Biochemist: The surface this nanobody covers on its target, a YafQ family toxin from Gammaproteobacteria, takes in two helices and the neighbouring strands and loops.

The target sequence is: MRRSCSRTSAYDVPAGRTHRFKKDVALARRRGKDLSKLRHILERLIAEEPLSDRHRDHPLIGDDVGRSECRVEPDWLLLYKLEGEDIIFERTGPHADLFR

The starting nanobody is: QVQLVESGGGLVQAGDSLRLACAASGITSGIRDMGWFRQAPGKEREYIARITWFGDKTYYADSVKGRYTISRDNAKNTAYLQMNSLKPEDTANYYCAAIATILIDLDPIVKMYWGQGTQVTVSS

This is the structural model for those sequences.
Amino acid sequence: MRRSCSRTSAYDVPAGRTHRFKKDVALARRRGKDLSKLRHILERLIAEEPLSDRHRDHPLIGDDVGRSECRVEPDWLLLYKLEGEDIIFERTGPHADLFR
Amino acid sequence: QVQLVESGGGLVQAGDSLRLACAASGITSGIRDMGWFRQAPGKEREYIARITWFGDKTYYADSVKGRYTISRDNAKNTAYLQMNSLKPEDTANYYCAAIATILIDLDPIVKMYWGQGTQVTVSS
Repeated sequence: MRRSCSRTSAYDVPAGRTHRFKKDVALARRRGKDLSKLRHILERLIAEEPLSDRHRDHPLIGDDVGRSECRVEPDWLLLYKLEGEDIIFERTGPHADLFR
Repeated sequence: QVQLVESGGGLVQAGDSLRLACAASGITSGIRDMGWFRQAPGKEREYIARITWFGDKTYYADSVKGRYTISRDNAKNTAYLQMNSLKPEDTANYYCAAIATILIDLDPIVKMYWGQGTQVTVSS
């Protein structure tokens, strides 16, 4: 039985990432990528802390308003979306994989 | 890995005011909503109030609406509950709760954390 909580304490949603992001991470692991670099960026984004300039974090335009892109490495990108107070990690991988 | 510590409870008279504080420590970078629940002896835990991360939205249970005010200071990772016009039926153990996003294997998970509670006793 639930509680009288308007924001419900009982929900455990996989908020903050897409199913495809999970597959992308698994692929990055199989390719031998250093996932600690990705973890560092995810932690800073969750904390709403700025990324250093080398990550080239920037919002996307046009049909992708609300989405942002940053670089984990020169050819290792992270795509994420801001929805209100939430952040959703959508894709990660080399440019060729993400923009086909 | 979020720890919540409540303070400010005590014994007061009906009609008095009390201010509770809930300080979050540990890995606090992912904390979002914070709120308060209470549990009177022999009763189920009752939701009372919640405040969003940006502090722009607050929510209250009908039983305390108009008498209680929730606020937060994100620089201190602290939420406050101002309780006015206290009644004997407000006597309870008051619990702070927080919702946080944490990473488990690079998977962001929303978790709820609870404090140990602070006792508020309102005598007539």

Numbering runs sequentially along each chain, not by an antibody scheme. How do the two meet?

Structural biologist: Every structure and outcome here is computed, with effects judged by a prediction model's interface score and nothing measured in a lab. The binder's CDR3 loop lays Leu103 and Leu106 against the helices, while its Asp107 pairs with target Arg17. Each round alters the best binder so far, the parent, and is compared with it.

Biochemist: What happens with Thr52 to Asn in CDR2 and Asp107 to Tyr in CDR3?

Structural biologist: The variant ranks worse, so the parent stays. Thr52 only grazes target Glu85, whereas Asp107 has a salt bridge to target Arg17 that neutral tyrosine cannot make. That may be the cost, but the swaps come together and the variant cannot be placed reliably.

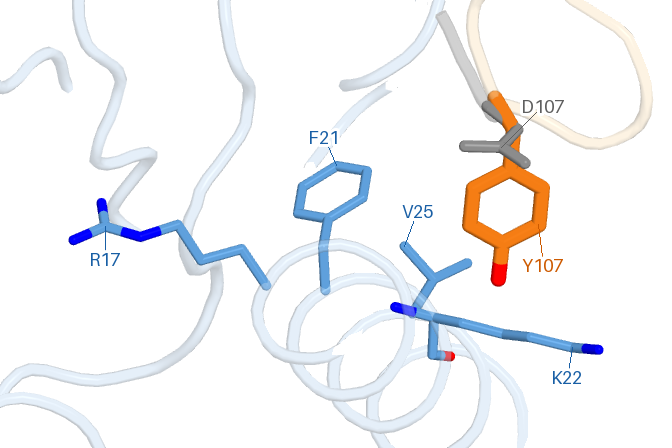
Asp107 to Tyr, with the old side chain gray, the new one orange, and target Arg17, Phe21, Lys22 and Val25 blue. In every panel, a dashed line is a polar contact in that particular model; some don't hold up in repeat predictions, and the text doesn't count them.

Biochemist: And Asp56 to Glu, in CDR2?

Structural biologist: Predicted affinity is higher, and this becomes the parent. Asp56 sits near target Glu85, negative beside negative, while Glu56 has no lasting target contact. The longer side chain probably lets the charge move away.

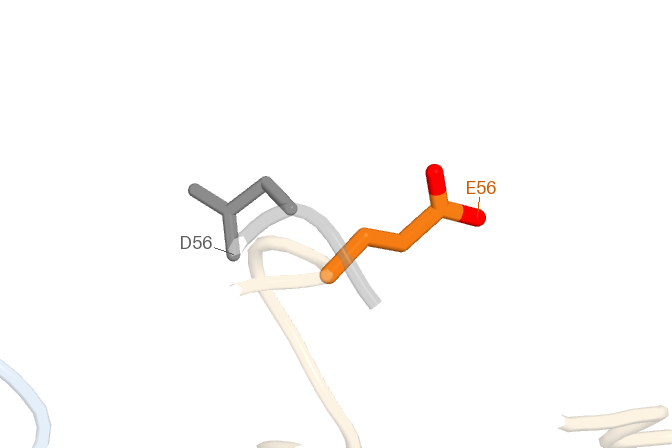
Asp56 to Glu, with the old binder laid onto the new pose and no target residue near enough to draw.

Biochemist: What about Leu103 to Thr, in CDR3?

Structural biologist: It is a far poorer predicted binder and is dropped. Leu103 rests against target Arg39, Leu42 and Ile46, with a backbone hydrogen bond to Arg39. The variant has no dependable pose; threonine is probably too short and polar for this greasy patch.

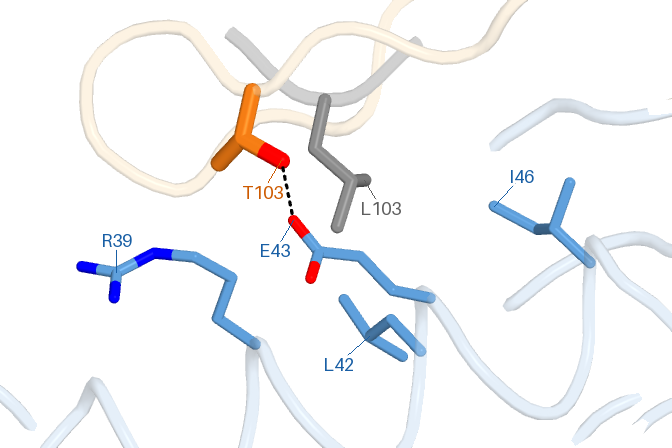
Leu103 to Thr beside target Arg39, Leu42, Glu43 and Ile46.

Biochemist: Suppose it is Leu103 to Phe, with Arg32 to Tyr in CDR1?

Structural biologist: That ranks about level, and the parent is kept. Arg32's hydrogen bond to the backbone of target Ile46 goes, and Tyr32 finds no regular partner. In a shifted pose, Phe103 leaves target Arg39 but lies against Leu42, Glu43, Ile46 and Phe89, while binder Tyr47 gains target Tyr11 and Glu85. A large hydrophobic ring seems tolerable at 103, though gains and losses could be cancelling.

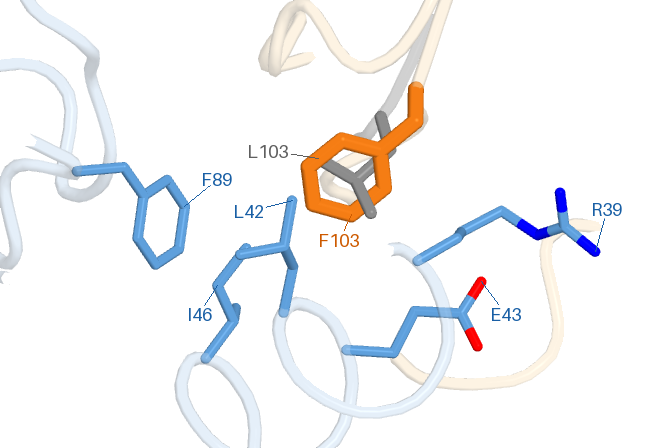
Leu103 to Phe among target Arg39, Leu42, Glu43, Ile46 and Phe89.

Biochemist: How do Ser29 to Leu in CDR1 and Met112 to Phe in CDR3 fare?

Structural biologist: They are predicted to impair binding and are left behind. Ser29 skims target Ile46 and Ala47, and Met112 leans on target Ala10. Either bulkier replacement might fit badly, but there is no trustworthy pose to show which.

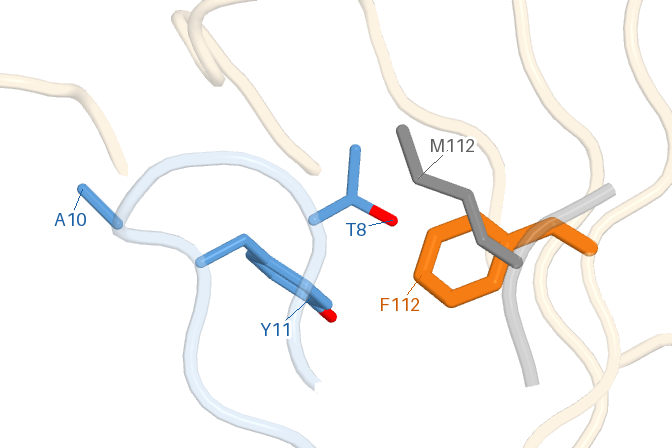
Met112 to Phe near target Thr8, Ala10 and Tyr11.

Biochemist: And Arg50 to Leu, in CDR2?

Structural biologist: It is inferior by the score, so arginine stays. A glancing contact with target Thr8 becomes one with Ser4, and binder Ile99 gains packing against target Tyr11. These contacts do not explain the decline.

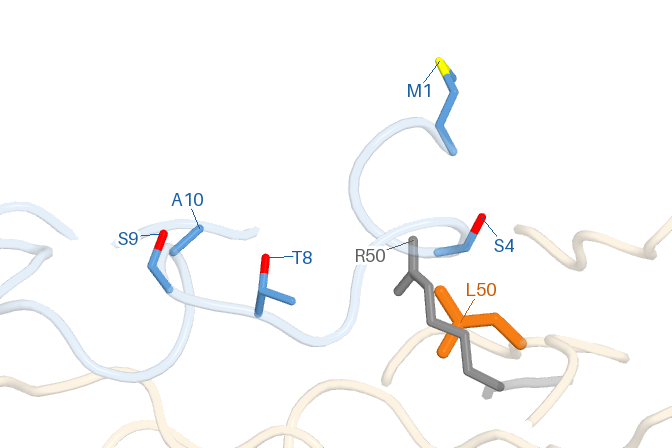
Arg50 to Leu with target Met1, Ser4, Thr8, Ser9 and Ala10.

Biochemist: What of Ser29 to Val together with Leu103 to Arg?

Structural biologist: Predicted affinity is much lower, and neither is kept. Ser29 has only its light touch on target Ile46 and Ala47 to lose, but Leu103 covers target Arg39, Leu42 and Ile46. Arginine would bring a positive charge onto hydrophobic residues and next to another arginine. That is the likelier culprit, though the pose is too uncertain to confirm it.

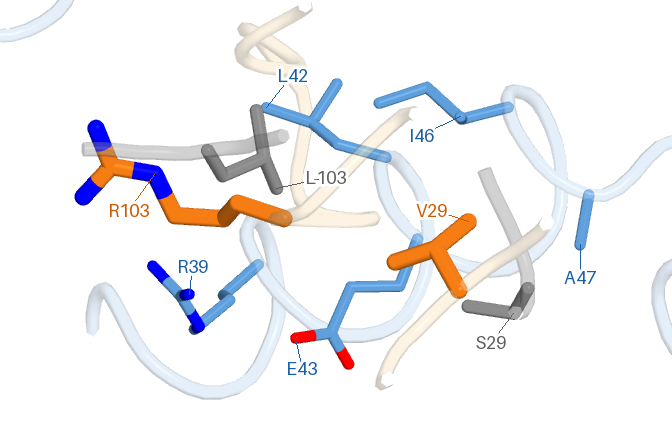
Leu103 to Arg and Ser29 to Val, laid onto the parent's pose, with target Arg39, Leu42, Glu43, Ile46 and Ala47.

Biochemist: What comes of Gly35 to Val in CDR1 with Ile99 to Arg in CDR3?

Structural biologist: This is a better predicted binder, and both swaps carry forward. Neither old residue holds a steady contact, but both new ones press against target Tyr11. Arg99 also makes a backbone hydrogen bond to Tyr11 and bonds to the backbone of target Asp12. The pose shifts: binder Pro108 gains target Phe21 and binder Val110 gains target Pro14, while binder Leu103 lets go of target Arg39. Enclosing the tyrosine ring plausibly helps, though the credit belongs to the pair.

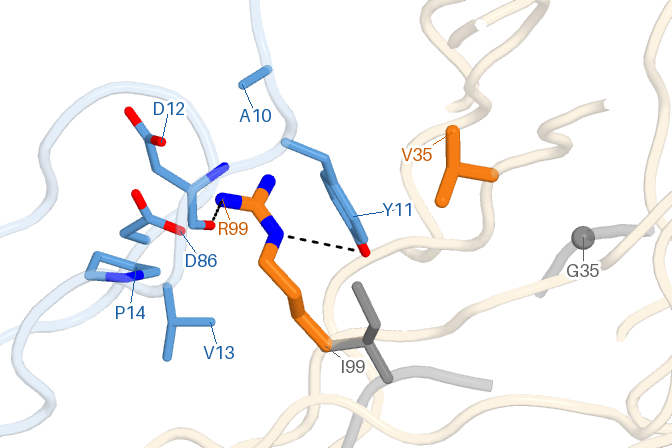
Ile99 to Arg and Gly35 to Val around target Ala10, Tyr11, Asp12, Val13, Pro14 and Asp86.

Biochemist: Then what about Arg99 to Asn?

Structural biologist: Predicted affinity is essentially unchanged, and the parent keeps arginine. Arg99's contacts with target Tyr11 and Asp12 give way to a hydrogen bond from Asn99 to Tyr11. The positive charge therefore seems dispensable here.

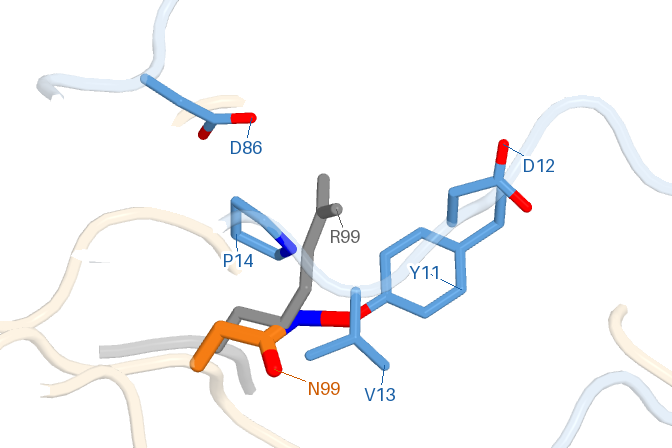
Arg99 to Asn beside target Tyr11, Asp12, Val13, Pro14 and Asp86.

Biochemist: And Asp107 to Thr?

Structural biologist: It ranks far worse, so aspartate remains. In this parent Asp107 forms salt bridges with target Arg17 and Lys22, whereas Thr107 merely rests against Lys22. The bridge from binder Asp105 to target Arg29 disappears too. This lone swap suggests that the basic patch needs a negative partner, which also fits the earlier tyrosine variant.

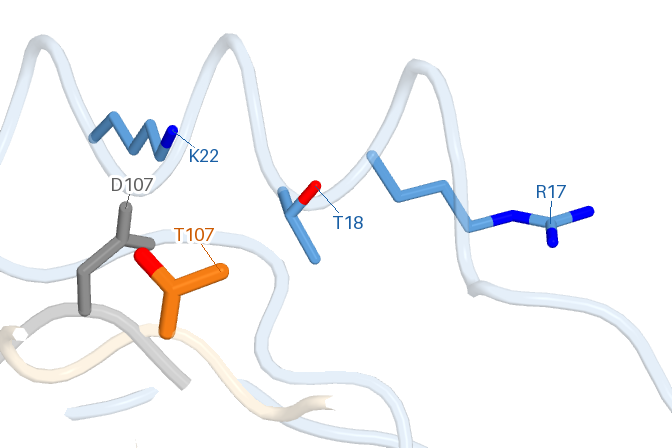
Asp107 to Thr near target Arg17, Thr18 and Lys22.

Biochemist: How about Gly30 to Asp in CDR1 with Phe54 to Tyr in CDR2?

Structural biologist: The pair is predicted to impair binding greatly and is discarded. Gly30 brushes target Ile46, while Asp30 has no stable partner. Tyr54 keeps phenylalanine's packing against target Ala47 and Glu48 and adds a hydrogen bond to the Ala47 backbone, but binder Pro108 loses target Phe21. The contacts hardly account for so large a fall; perhaps CDR1 needs glycine's flexibility.

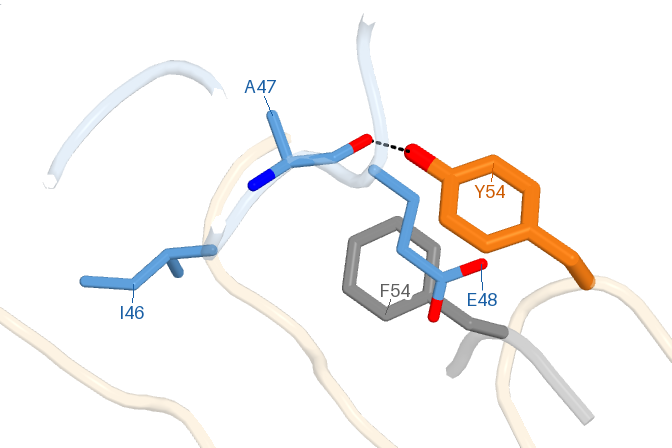
Phe54 to Tyr with target Ile46, Ala47 and Glu48.

Biochemist: What does Leu106 to Gly do, in CDR3?

Structural biologist: It gives a much poorer predicted binder, and the parent stands. Leu106 nestles among target Val25, Leu35, Leu38 and Arg39, and without it no convincing pose emerges. Having no side chain, glycine presumably leaves that hollow between the helices empty and loosens the loop.

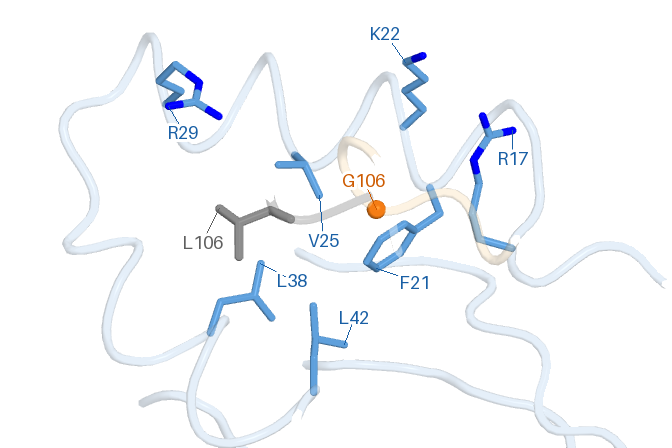
Leu106 to Gly, laid onto the parent's pose, with target residues including Phe21, Val25, Leu38 and Leu42.

Biochemist: And Ala97 to Gly with Met112 to Gln, both in CDR3?

Structural biologist: That variant is superior by the score and becomes the parent. Position 97 only grazes target Tyr11 either way. Gln112 lies against target Tyr11 and Val13 as methionine does, and adds a hydrogen bond to the Tyr11 backbone. Binder Trp114, in the framework, also settles against Tyr11. An amide of about methionine's length may suit this exposed backbone, although neither swap is tested alone.

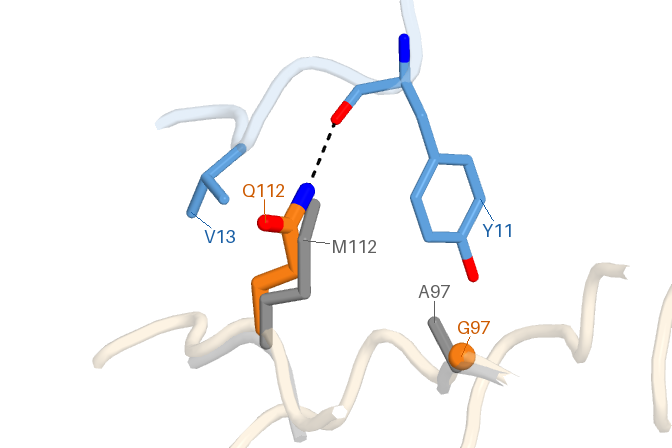
Met112 to Gln and Ala97 to Gly beside target Tyr11 and Val13.

Biochemist: What happens with Arg32 to His and Leu106 to Ile?

Structural biologist: Predicted affinity is lower, so both are dropped. Arg32 bonds to the backbones of target Ile46 and Glu85, pairs with Glu48 and leans on Ile87. The shorter His32 instead touches and hydrogen-bonds to target Asp86. Ile106 keeps target Leu35 and Arg39 but trades Val25 for Leu38. Either the lost arginine network or the altered branching could be responsible.

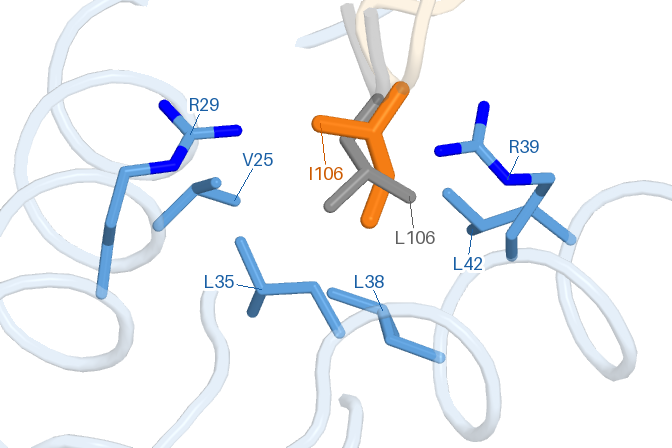
Leu106 to Ile among target Val25, Arg29, Leu35, Leu38, Arg39 and Leu42.

Biochemist: Suppose it is Val35 to Gly, with Leu106 to Phe?

Structural biologist: This ranks far worse and is not carried on. Phe106 adds target Leu38 and Leu42 to leucine's contacts, but the pose moves. Gly35 lacks valine's hold on target Tyr11, binder Asp33 also loses that residue, and binder Arg99 loses its backbone bond to it. Valine may be supporting the tyrosine's pocket, or the larger ring at 106 may be levering the binder out of place.

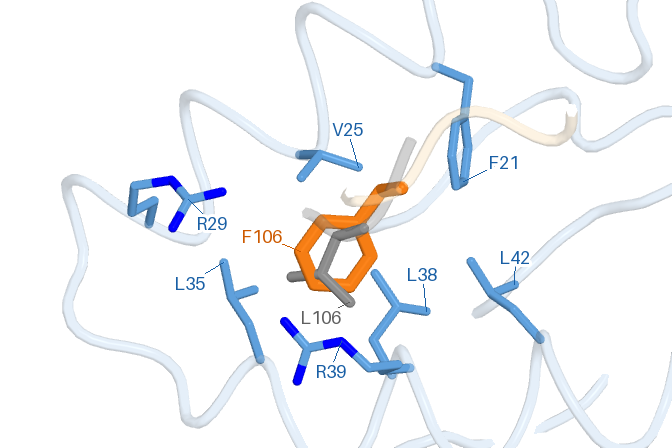
Leu106 to Phe among target Phe21, Val25, Arg29, Leu35, Leu38, Arg39 and Leu42.

Biochemist: What of Ser29 to Asp, with Asp105 to Glu in CDR3?

Structural biologist: The result is markedly inferior by the score, leaving the parent in place. Glu105 preserves the salt bridge to target Arg29, Asp29 loses serine's faint contact with target Ile46 and Ala47, and binder Arg50 comes off target Tyr11. These changes offer no clear cause. Every variant that replaces Ser29 ranks worse, but each carries another swap too.

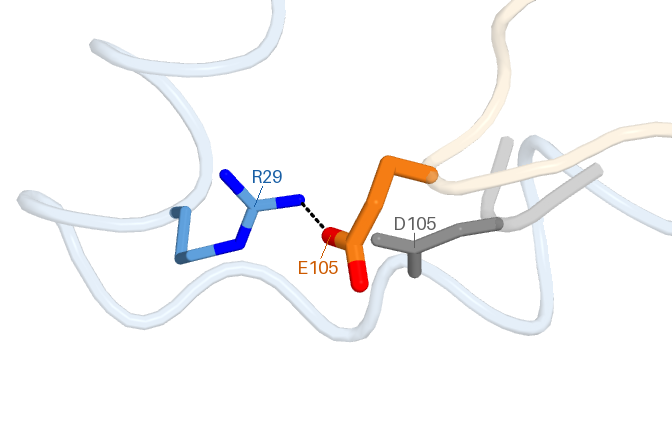
Asp105 to Glu next to target Arg29.

Biochemist: And Gly97 to Leu with Val110 to Ser, both in CDR3?

Structural biologist: Predicted affinity is far lower, and the parent is retained. Gly97 skims target Tyr11 and Val110 covers target Val13 and Pro14, whereas neither replacement keeps a regular contact. In the shifted pose, binder Asp33 loses target Tyr11 and binder Arg32 loses its bridge to target Glu48. Serine may be too small and polar for that hydrophobic stretch, or leucine may crowd the tyrosine's pocket.

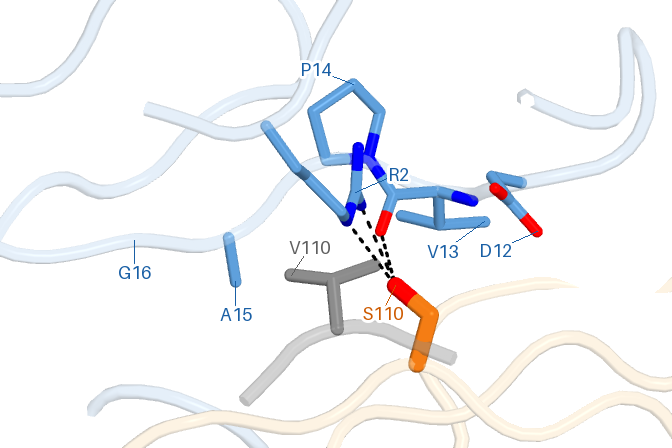
Val110 to Ser near target Arg2, Asp12, Val13, Pro14, Ala15 and Gly16.

Biochemist: Which design comes out best overall?

Structural biologist: The one carrying Gly35 to Val, Asp56 to Glu, Ala97 to Gly, Ile99 to Arg and Met112 to Gln. It ranks far better than the start, and its interface is predicted with confidence.

Its sequence is: QVQLVESGGGLVQAGDSLRLACAASGITSGIRDMVWFRQAPGKEREYIARITWFGEKTYYADSVKGRYTISRDNAKNTAYLQMNSLKPEDTANYYCGARATILIDLDPIVKQYWGQGTQVTVSS

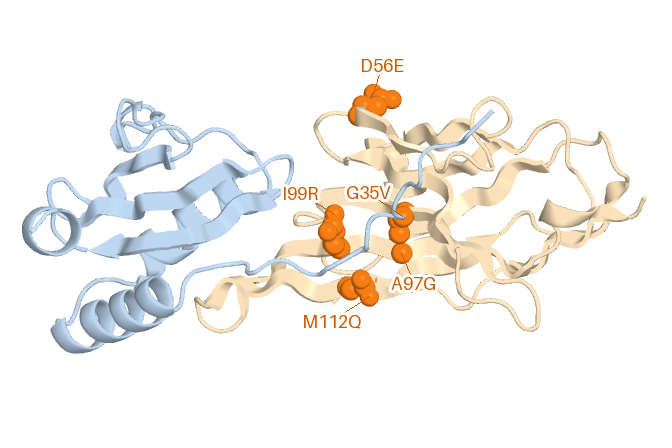
The whole final complex, with the target pale blue, the binder pale orange, and the side chains that differ from the start as orange spheres.

Biochemist: So what does this target want from a binder?

Structural biologist: The predictions favor hydrophobic side chains on the helices: binder Leu103 against target Leu42 and Ile46, and binder Leu106 against target Val25, Leu35 and Arg39. Beside them they favor acids, with binder Asp107 facing target Arg17 and Lys22, and binder Asp105 facing target Arg29.

They also favor a snug pocket for target Tyr11, lined by binder Asp33, Val35, Phe37, Arg50 and Trp114, with hydrogen bonding from Gln112 and from arginine or asparagine at 99. Binder Val110 covers target Val13 and Pro14, while the long side chain of binder Arg32 reaches target Glu48 and nearby backbone.

The clearest things to avoid in the binder are a small polar residue at 103, glycine at 106, losing the charge at 107 and leucine at 50, along with an acid held close to target Glu85. Paired swaps also argue, less certainly, against a positive charge at 103, bulk at 97, serine at 110, and replacing Ser29 or Gly30.